# A nanobody against a glycine reductase complex protein

Target, a glycine reductase complex protein from Vescimonas: MYLIVTNNPMAAKEFAGQGEVRLYPEDTYREILVRARDLVYIGHRLCNHPLYGSLRPHETPYRTVVLSDRPQTPDEEECLIMSEAITRIDTFTPPDRAKMPQRILEDYQMIDCSLVRNTFAF

Starting nanobody (VHH): QVQLQESGGGSVQPGGSLTLSCAASGYGYRIESMGWFRQAPGKENEGVAAINSYVGYATYADSVKGRFTISRDNAKDTVYLRMNSLKPEDTAIYYCASLATSVSTGRIGLYWGQGTQVTVSS

A model of the two together, with the target as the first chain:
């Protein structure tokens, strides 16, 4: 089972069977990454790359981070991965969700789900 | 370099309460998160709680949720761990730790205090 931290309501619904979902629908993607970094800091293992391997991670307002459901001894290398992800996203101007039509937001929600889906065992 | 000073450890009976504090000092670093870790005899270090400097969100290990509360004093770079309903299995050395970024290099690091003993026994 997993611990899933997301601002994407579609991901919260789709992945509810995979473990505990913590949905923060008013968070920016940066706030999601900071929450996930702090969970990694206290010992949760990082199960997906926080930027999904994307060349343009800032184009979507949504972020979903998948973590182990149990903390272990903290892994400094995974803390570094999270910190570097946050630093990289900070080089971009974030998207403004308030200026996006609802259909576009839903498309980004679906894309976020598709990118996360490969994290889980089939 | 970040310097961390813990205080507030001691002995209590089961069901009792303690509050730990951790003051951070030093130059050339920006503190990203502060938190508490513990190590019981013969066991691995485990994360207990963390609070970030960005938005002040708190993160807890499942074993302490509902019993422990982390907080910070915004003016003093000091975090507190209020521990209620203490159990014998909470007996450990409690370490304050900081996740901090060097201003000069931009690199993140994990910094540890000396630890304070908490003993819960009848």
């Amino acid at each position: 089972m997993y611990l899933i931290v997301t601002n994407n309501p579609m991901a919260a619904k789709e992945f509810a069977g995979q473990g505990e979902v913590r949905l923060y629908p008013e968070d920016t993607y940066r706030e999601i990454l900071v929450r996930a970094r702090d969970l990694v800091y206290i010992g949760h293992r990082l199960c997906n790359h926080p930027l999904y391997g994307s060349l343009r991670p800032h184009e979507t307002p949504y972020r979903t981070v998948v973590l182990s459901d149990r903390p272990q001894t903290p892994d400094e290398e995974e803390c570094l991965i999270m910190s570097e992800a946050i630093t990289r996203i900070d080089t971009f101007t974030p998207p403004d969700r308030a200026k996006m039509p609802q259909r576009i937001l839903e498309d980004y929600q679906m894309i976020d789900c598709s990118l996360v889906r490969n994290t889980f065992a089939f | 370099q970040v310097q961390l000073q813990e205080s507030g450890g001691g002995s209590v009976q089961p069901g009792g309460s303690l509050t730990l504090s951790c003051a951070a000092s030093g130059y050339g670093y920006r503190i990203e998160s502060m938190g508490w870790f513990r190590q019981a005899p013969g066991k691995e270090n485990e994360g207990v709680a963390a609070i970030n400097s960005y938005v002040g969100y708190a993160t807890y290990a499942d074993s302490v949720k509902g019993r422990f509360t982390i907080s910070r004093d915004n003016a003093k770079d000091t975090v507190y761990l209020r521990m209620n309903s203490l159990k014998p299995e909470d007996t450990a050395i409690y370490y304050c730790a900081s996740l901090a970024t060097s201003v000069s290099t931009g690199r993140i690091g994990l910094y540890w205090g000396q630890g304070t003993q908490v003993t819960v026994s009848s």

The site is largely helical. In the starting complex, target Tyr41 is surrounded by residues from all three of the binder's CDR loops. Nearby, target Arg37 and Asp38 offer polar partners, while Ile42, Pro74 and Leu80 offer nonpolar surface.

All structures and outcomes here are computed predictions, and none has been confirmed by experiment. Numbering runs sequentially along each chain and follows no antibody scheme. Every swap is made in the binder, and each design is compared with the best so far, called the reference.

## 1. E32I

Binder Glu32, in CDR1, forms a salt bridge with target Arg37. Swapping it for isoleucine is predicted to destabilize the complex severely. The variant has no reliable placement, which suggests that the starting pose depends on this charge pair.

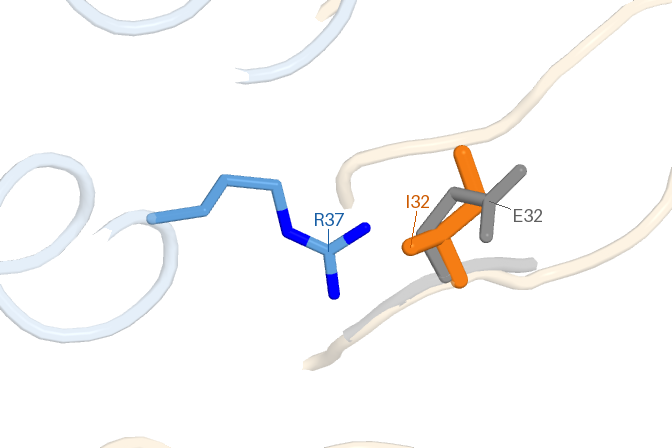
E32I laid onto the earlier pose, with the old side chain gray, the new one orange and target Arg37 blue. The close-ups each come from a single predicted structure, whose polar contacts are dashed; the text follows the consensus of the predictions, so the two can differ.

## 2. S33A, Y54F, Y57R and L110F

Binder Ser33 hydrogen-bonds to target Arg37 and Asp38 and touches Tyr41. In CDR2, Tyr54 lies against target Arg30, Glu31 and Val34, and Tyr57 bonds to target Arg35. CDR3's Leu110 meets target Tyr41 and Glu76. The design ranks far lower. Its pose is uncertain, and no single swap can be blamed.

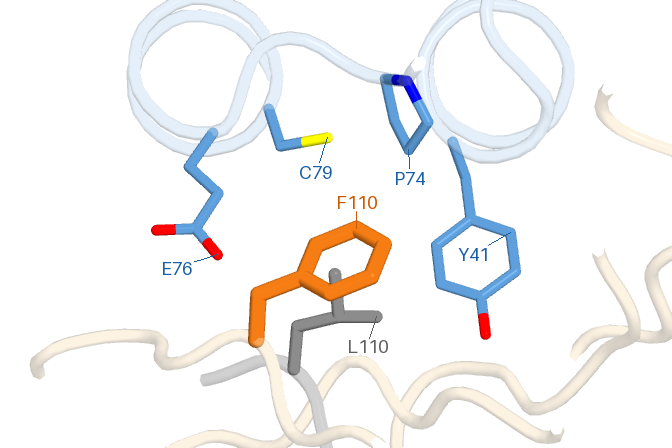
L110F with target Tyr41, Pro74, Glu76 and Cys79.

## 3. Y57H

Binder Tyr57 rests against target Arg35 and hydrogen-bonds to it. With histidine here, predicted binding is improved, and this design becomes the reference. The smaller ring keeps both interactions, so the contacts do not explain the gain.

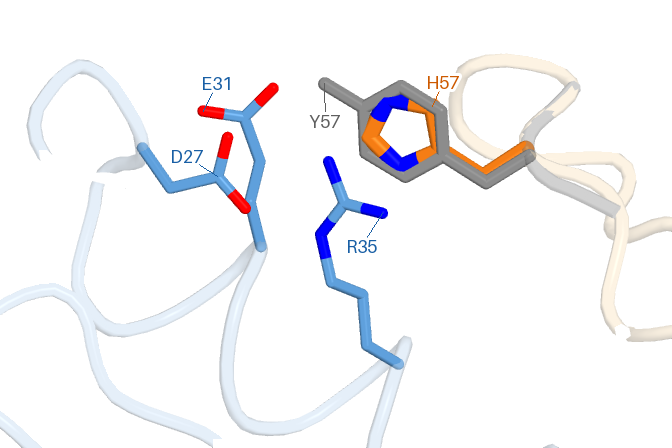
Y57H with target Asp27, Glu31 and Arg35.

## 4. A97P

Ala97, at the base of CDR3, makes a backbone hydrogen bond to target Tyr41. Predicted binding is sharply reduced by proline, and no dependable pose emerges. Proline lacks an amide hydrogen and restricts the backbone, so it may disrupt that bond or distort the loop.

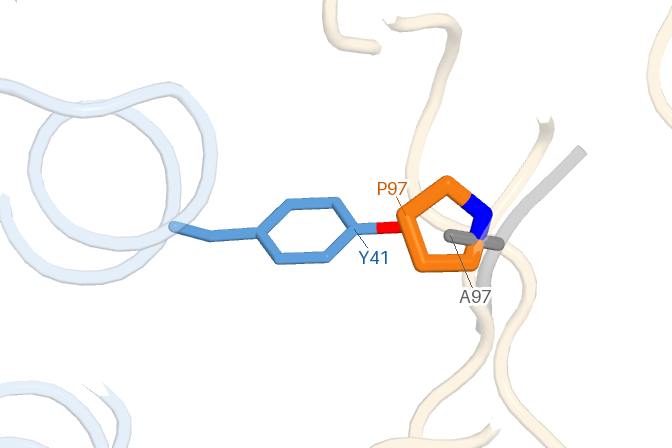
A97P laid onto the earlier pose beside target Tyr41.

## 5. I108L and G109F

In CDR3, Ile108 contacts target Leu80 and Ser83, while Gly109 only grazes target Glu76. The pair ranks far below the reference and cannot be placed with confidence. A bulky ring replacing flexible glycine could strain the loop, though neither swap is tested alone.

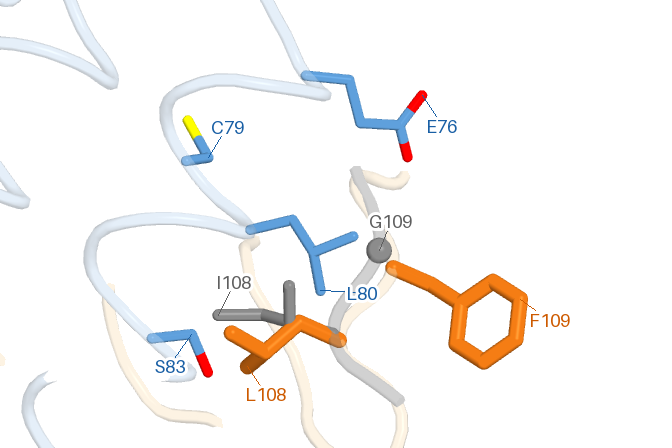
I108L and G109F laid onto the earlier pose, with target Glu76, Cys79, Leu80 and Ser83.

## 6. L110S

Binder Leu110 sits against target Tyr41 and Glu76, and its backbone bonds to the latter. Serine is predicted to destabilize the complex greatly, leaving the pose unresolved. A small polar side chain probably cannot cover the surface that leucine fits.

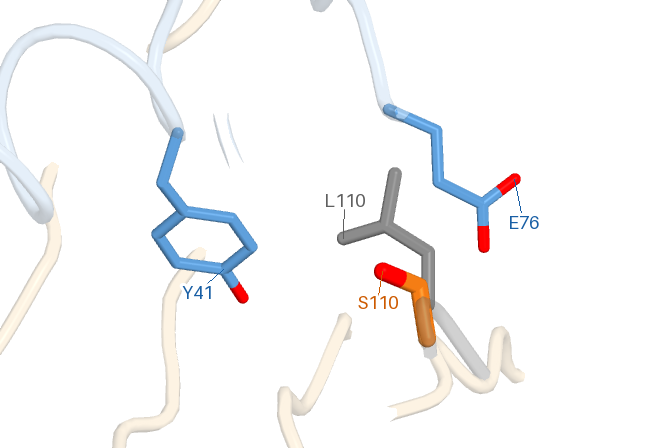
L110S laid onto the earlier pose, with target Tyr41 and Glu76.

## 7. S33F

Ser33, in CDR1, hydrogen-bonds to target Arg37 and Asp38 and touches Tyr41. The phenylalanine design ranks higher and becomes the reference.

Phe33 keeps only the contact with target Tyr41, and the pose shifts. Binder Glu32 loses its bonds to target Arg37, and binder Gly35 its backbone bond to target Tyr41. In exchange, framework residues Glu44, Asn45 and Gly47 gain hydrogen bonds to target Gln72, Thr73 and Pro71, respectively. The benefit may come from this grip on the target loop as much as from the ring itself.

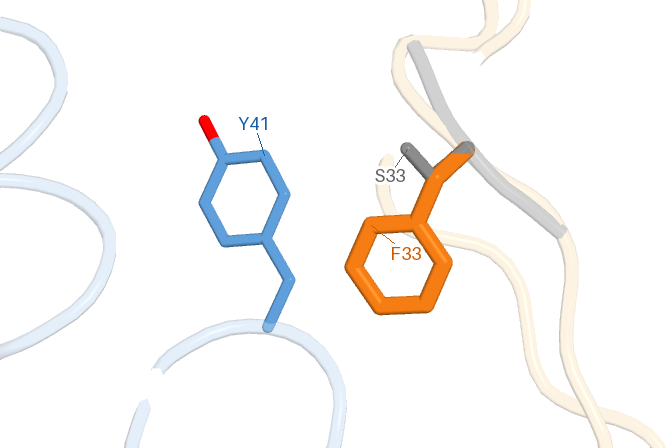
S33F beside target Tyr41, with the old binder laid onto the new pose.

## 8. F33K, T59P, L99M and L110S

Binder Phe33 touches target Tyr41, and Thr59, in CDR2, touches target Ile42. In CDR3, Leu99 meets target Tyr41 and Cys79, while Leu110 now meets target Pro74 and Glu76. Predicted binding is greatly reduced, and the model finds no trustworthy arrangement. Disturbing so much packing at once is the likely cause, but the swaps cannot be separated.

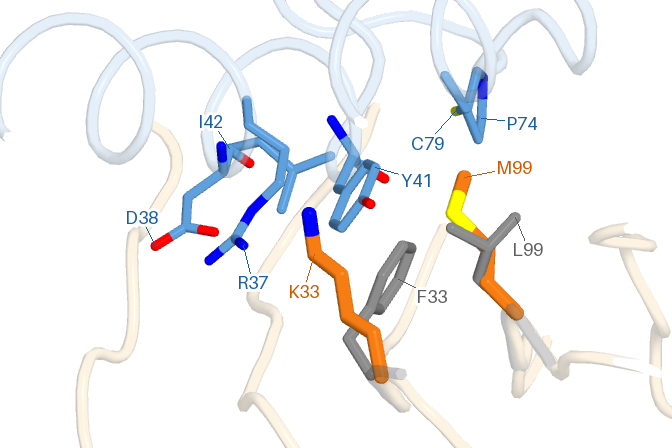
F33K and L99M laid onto the earlier pose, with target Arg37, Asp38, Tyr41, Ile42, Pro74 and Cys79.

## 9. L110F

Binder Leu110 lies against target Pro74 and Glu76, with a backbone bond to Glu76. Phenylalanine ranks lower. It retains these contacts and also reaches target Cys79, so the extra contact brings no net benefit. The flat ring may fit less comfortably than branched leucine.

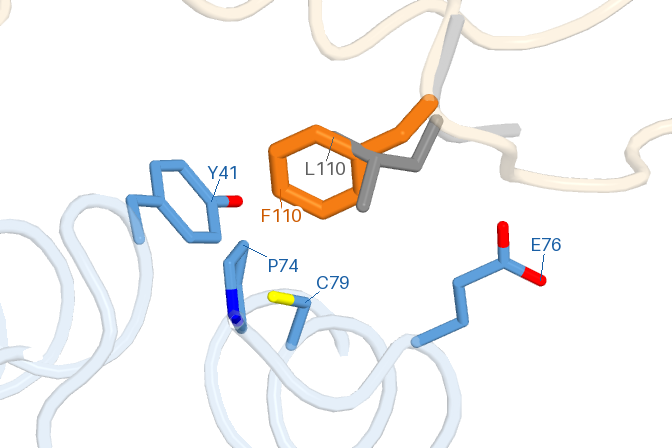
L110F among target Tyr41, Pro74, Glu76 and Cys79.

## 10. T59Y

Binder Thr59 leans on target Ile42. The swap to tyrosine is predicted to destabilize the complex strongly. Tyr59 instead contacts target Asp38 and Leu39, hydrogen-bonding to Asp38, while binder Ala50 picks up target Ile42. Framework Asp62 loses its salt bridge to target Arg22, which suggests that accommodating the large ring costs more than its new bond returns.

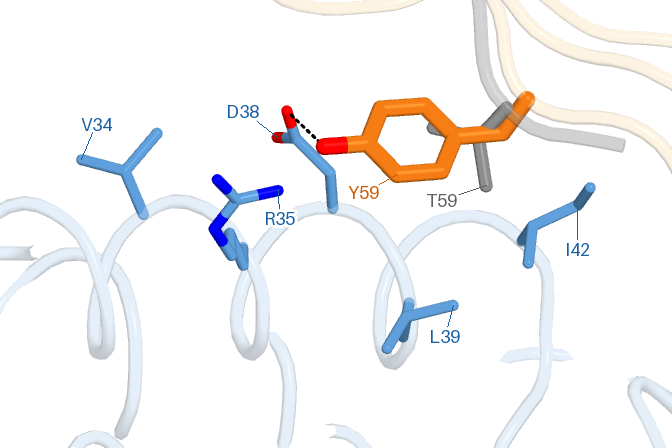
T59Y with target Val34, Arg35, Asp38, Leu39 and Ile42.

## 11. L110Y

Tyrosine replaces binder Leu110 at its seat against target Pro74 and Glu76. This design ranks far lower. Tyr110 hydrogen-bonds to the backbone of target Tyr41, touches Pro74 and Cys79, and keeps the backbone bond to Glu76. Binder Leu99 loses its own contact with target Cys79, so the ring probably crowds its neighbor.

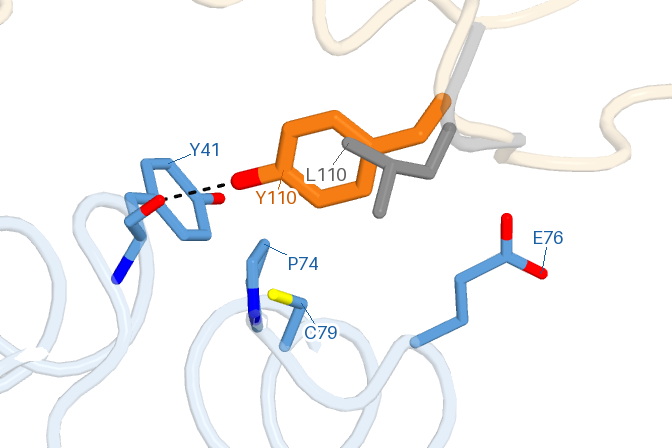
L110Y among target Tyr41, Pro74, Glu76 and Cys79.

## 12. F33S and H57F

Binder Phe33 rests on target Tyr41, and binder His57 now only brushes target Asp38. Predicted binding is essentially unchanged, and the reference stays.

The pose shifts again. Ser33 regains its bonds to target Arg37 and Asp38, the salt bridge from binder Glu32 returns, and the framework bonds gained in design 7 disappear. Phe57 lies against target Glu31 and Arg35. Position 33 thus appears to influence which of two contact networks forms.

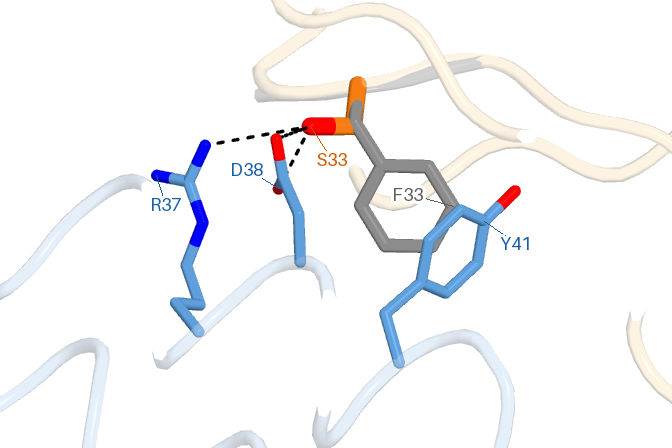
F33S with target Arg37, Asp38 and Tyr41, the old binder laid onto the new pose.

## 13. V55D and G109K

Val55, in CDR2, has no consistent target contact, and Gly109, in CDR3, skims target Glu76. Together the swaps are predicted to stabilize the complex, and both enter the reference.

Asp55 makes slight contact with target Arg37, as does Lys109 with target Glu76, and framework Trp112 gains contact with target Thr73. Each new charge sits near an opposite one, so loose electrostatic attraction is plausible, although neither swap can be credited alone.

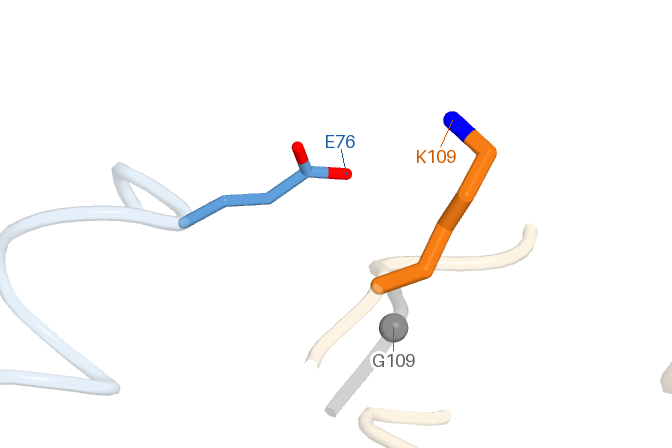
G109K beside target Glu76.

## 14. L99V and L110M

Binder Leu99 touches target Tyr41 and Cys79, and binder Leu110 touches target Pro74 and Glu76. Predicted binding is reduced. Met110 preserves leucine's contacts, whereas the shorter Val99 no longer reaches the target consistently. That gap is a likely cost, but methionine may contribute too.

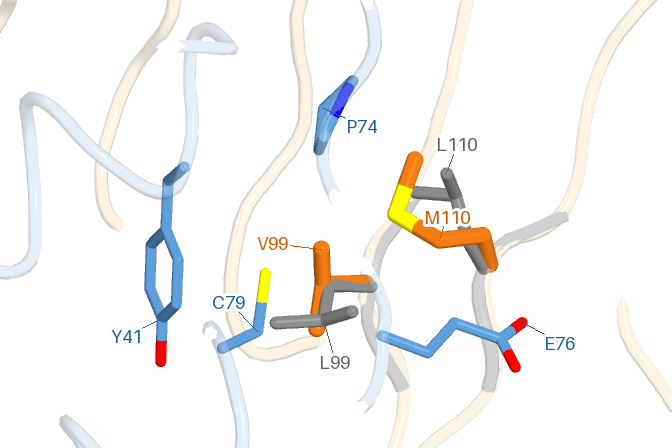
L99V and L110M with target Tyr41, Pro74, Glu76 and Cys79.

## 15. F33A, N52L, Y54E and I108L

Binder Phe33 contacts target Tyr41. In CDR2, Asn52 lightly touches target Arg37, Asp38 and Tyr41, while Tyr54 has no regular partner. CDR3's Ile108 meets target Leu80. The design ranks higher, and all four swaps pass into the reference.

Ala33 still touches target Tyr41, and Leu52 now joins it. Leu108 spans target Cys79 and Leu80, while Glu54 makes no lasting contact. Better nonpolar coverage of both patches may explain the gain, though the share of each swap is unknown.

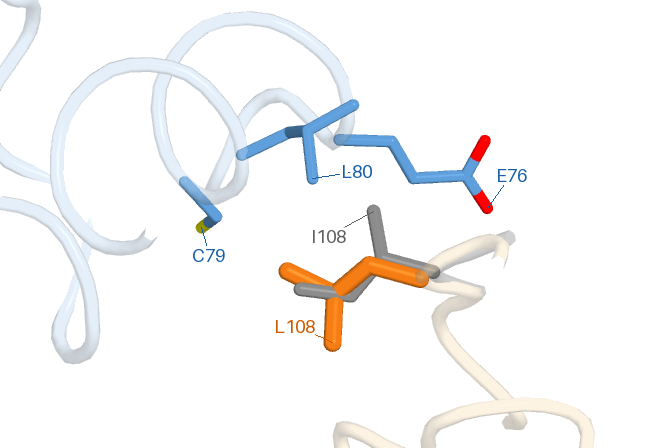
I108L with target Glu76, Cys79 and Leu80.

## 16. K109A and L110M

Binder Lys109 sits at the fringe of target Glu76, and binder Leu110 contacts target Pro74 and Glu76. Predicted binding falls steeply. Ala109 and Met110 keep the same contacts, which therefore do not account for the drop. Losing a positive charge near the glutamate, or trading leucine for a more flexible chain, could be responsible.

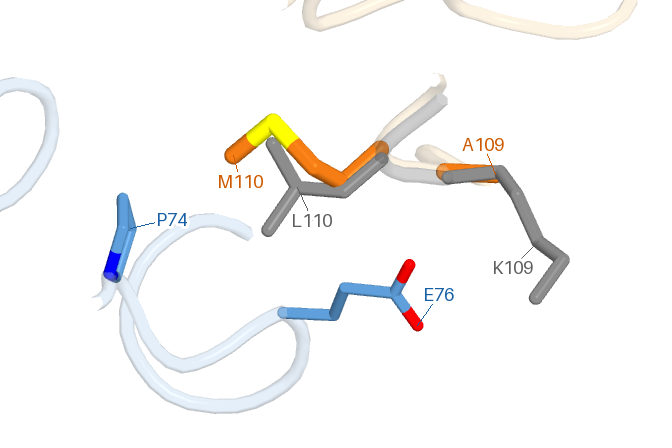
K109A and L110M with target Pro74 and Glu76.

## 17. L99K and L108K

Binder Leu99 covers target Tyr41 and Cys79, and binder Leu108 covers target Cys79 and Leu80. The double lysine design ranks far lower and has no credible docking position. Burying two charges against this mostly nonpolar patch is probably too costly.

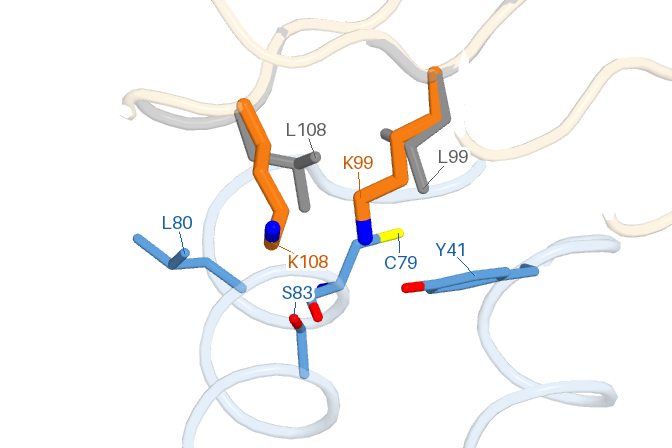
L99K and L108K laid onto the earlier pose, with target Tyr41, Cys79, Leu80 and Ser83.

## The final design and what the target wants

Design 15 is the best overall and ranks far above the start, with a confidently predicted interface. Relative to the starting nanobody, it carries S33A, N52L, Y54E, V55D, Y57H, I108L and G109K.

Final sequence: QVQLQESGGGSVQPGGSLTLSCAASGYGYRIEAMGWFRQAPGKENEGVAAILSEDGHATYADSVKGRFTISRDNAKDTVYLRMNSLKPEDTAIYYCASLATSVSTGRLKLYWGQGTQVTVSS

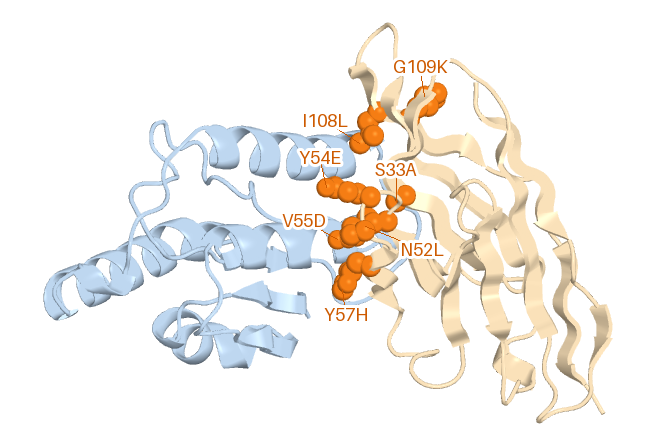
The final complex, with the target pale blue, the binder pale orange and side chains that differ from the start as orange spheres.

The predictions favor compact nonpolar side chains: binder Ala33, Leu52 and Leu99 around target Tyr41, and binder Leu108 on target Cys79 and Leu80. Position 33 also accepts serine or phenylalanine, depending on the pose. Position 110, against target Pro74 and Glu76, favors leucine, and every design that replaces it ranks lower.

Around this core, the favored pose relies on the framework. Binder Phe37 and Trp112 meet target Pro74, binder Glu44, Asn45 and Gly47 hydrogen-bond to the target loop from Pro71 to Thr73, and binder Asp62 pairs with target Arg22. Binder Asp55 and Lys109, each near an opposite charge, are favored as a pair.

The predictions argue against proline at binder position 97, tyrosine in place of the small Thr59, serine or aromatic rings at 110, and lysines together at 99 and 108. They also favor keeping binder Glu32 while the pose uses its salt bridge. Added contacts alone are a poor guide here, since large side chains that gain them can still lower predicted binding.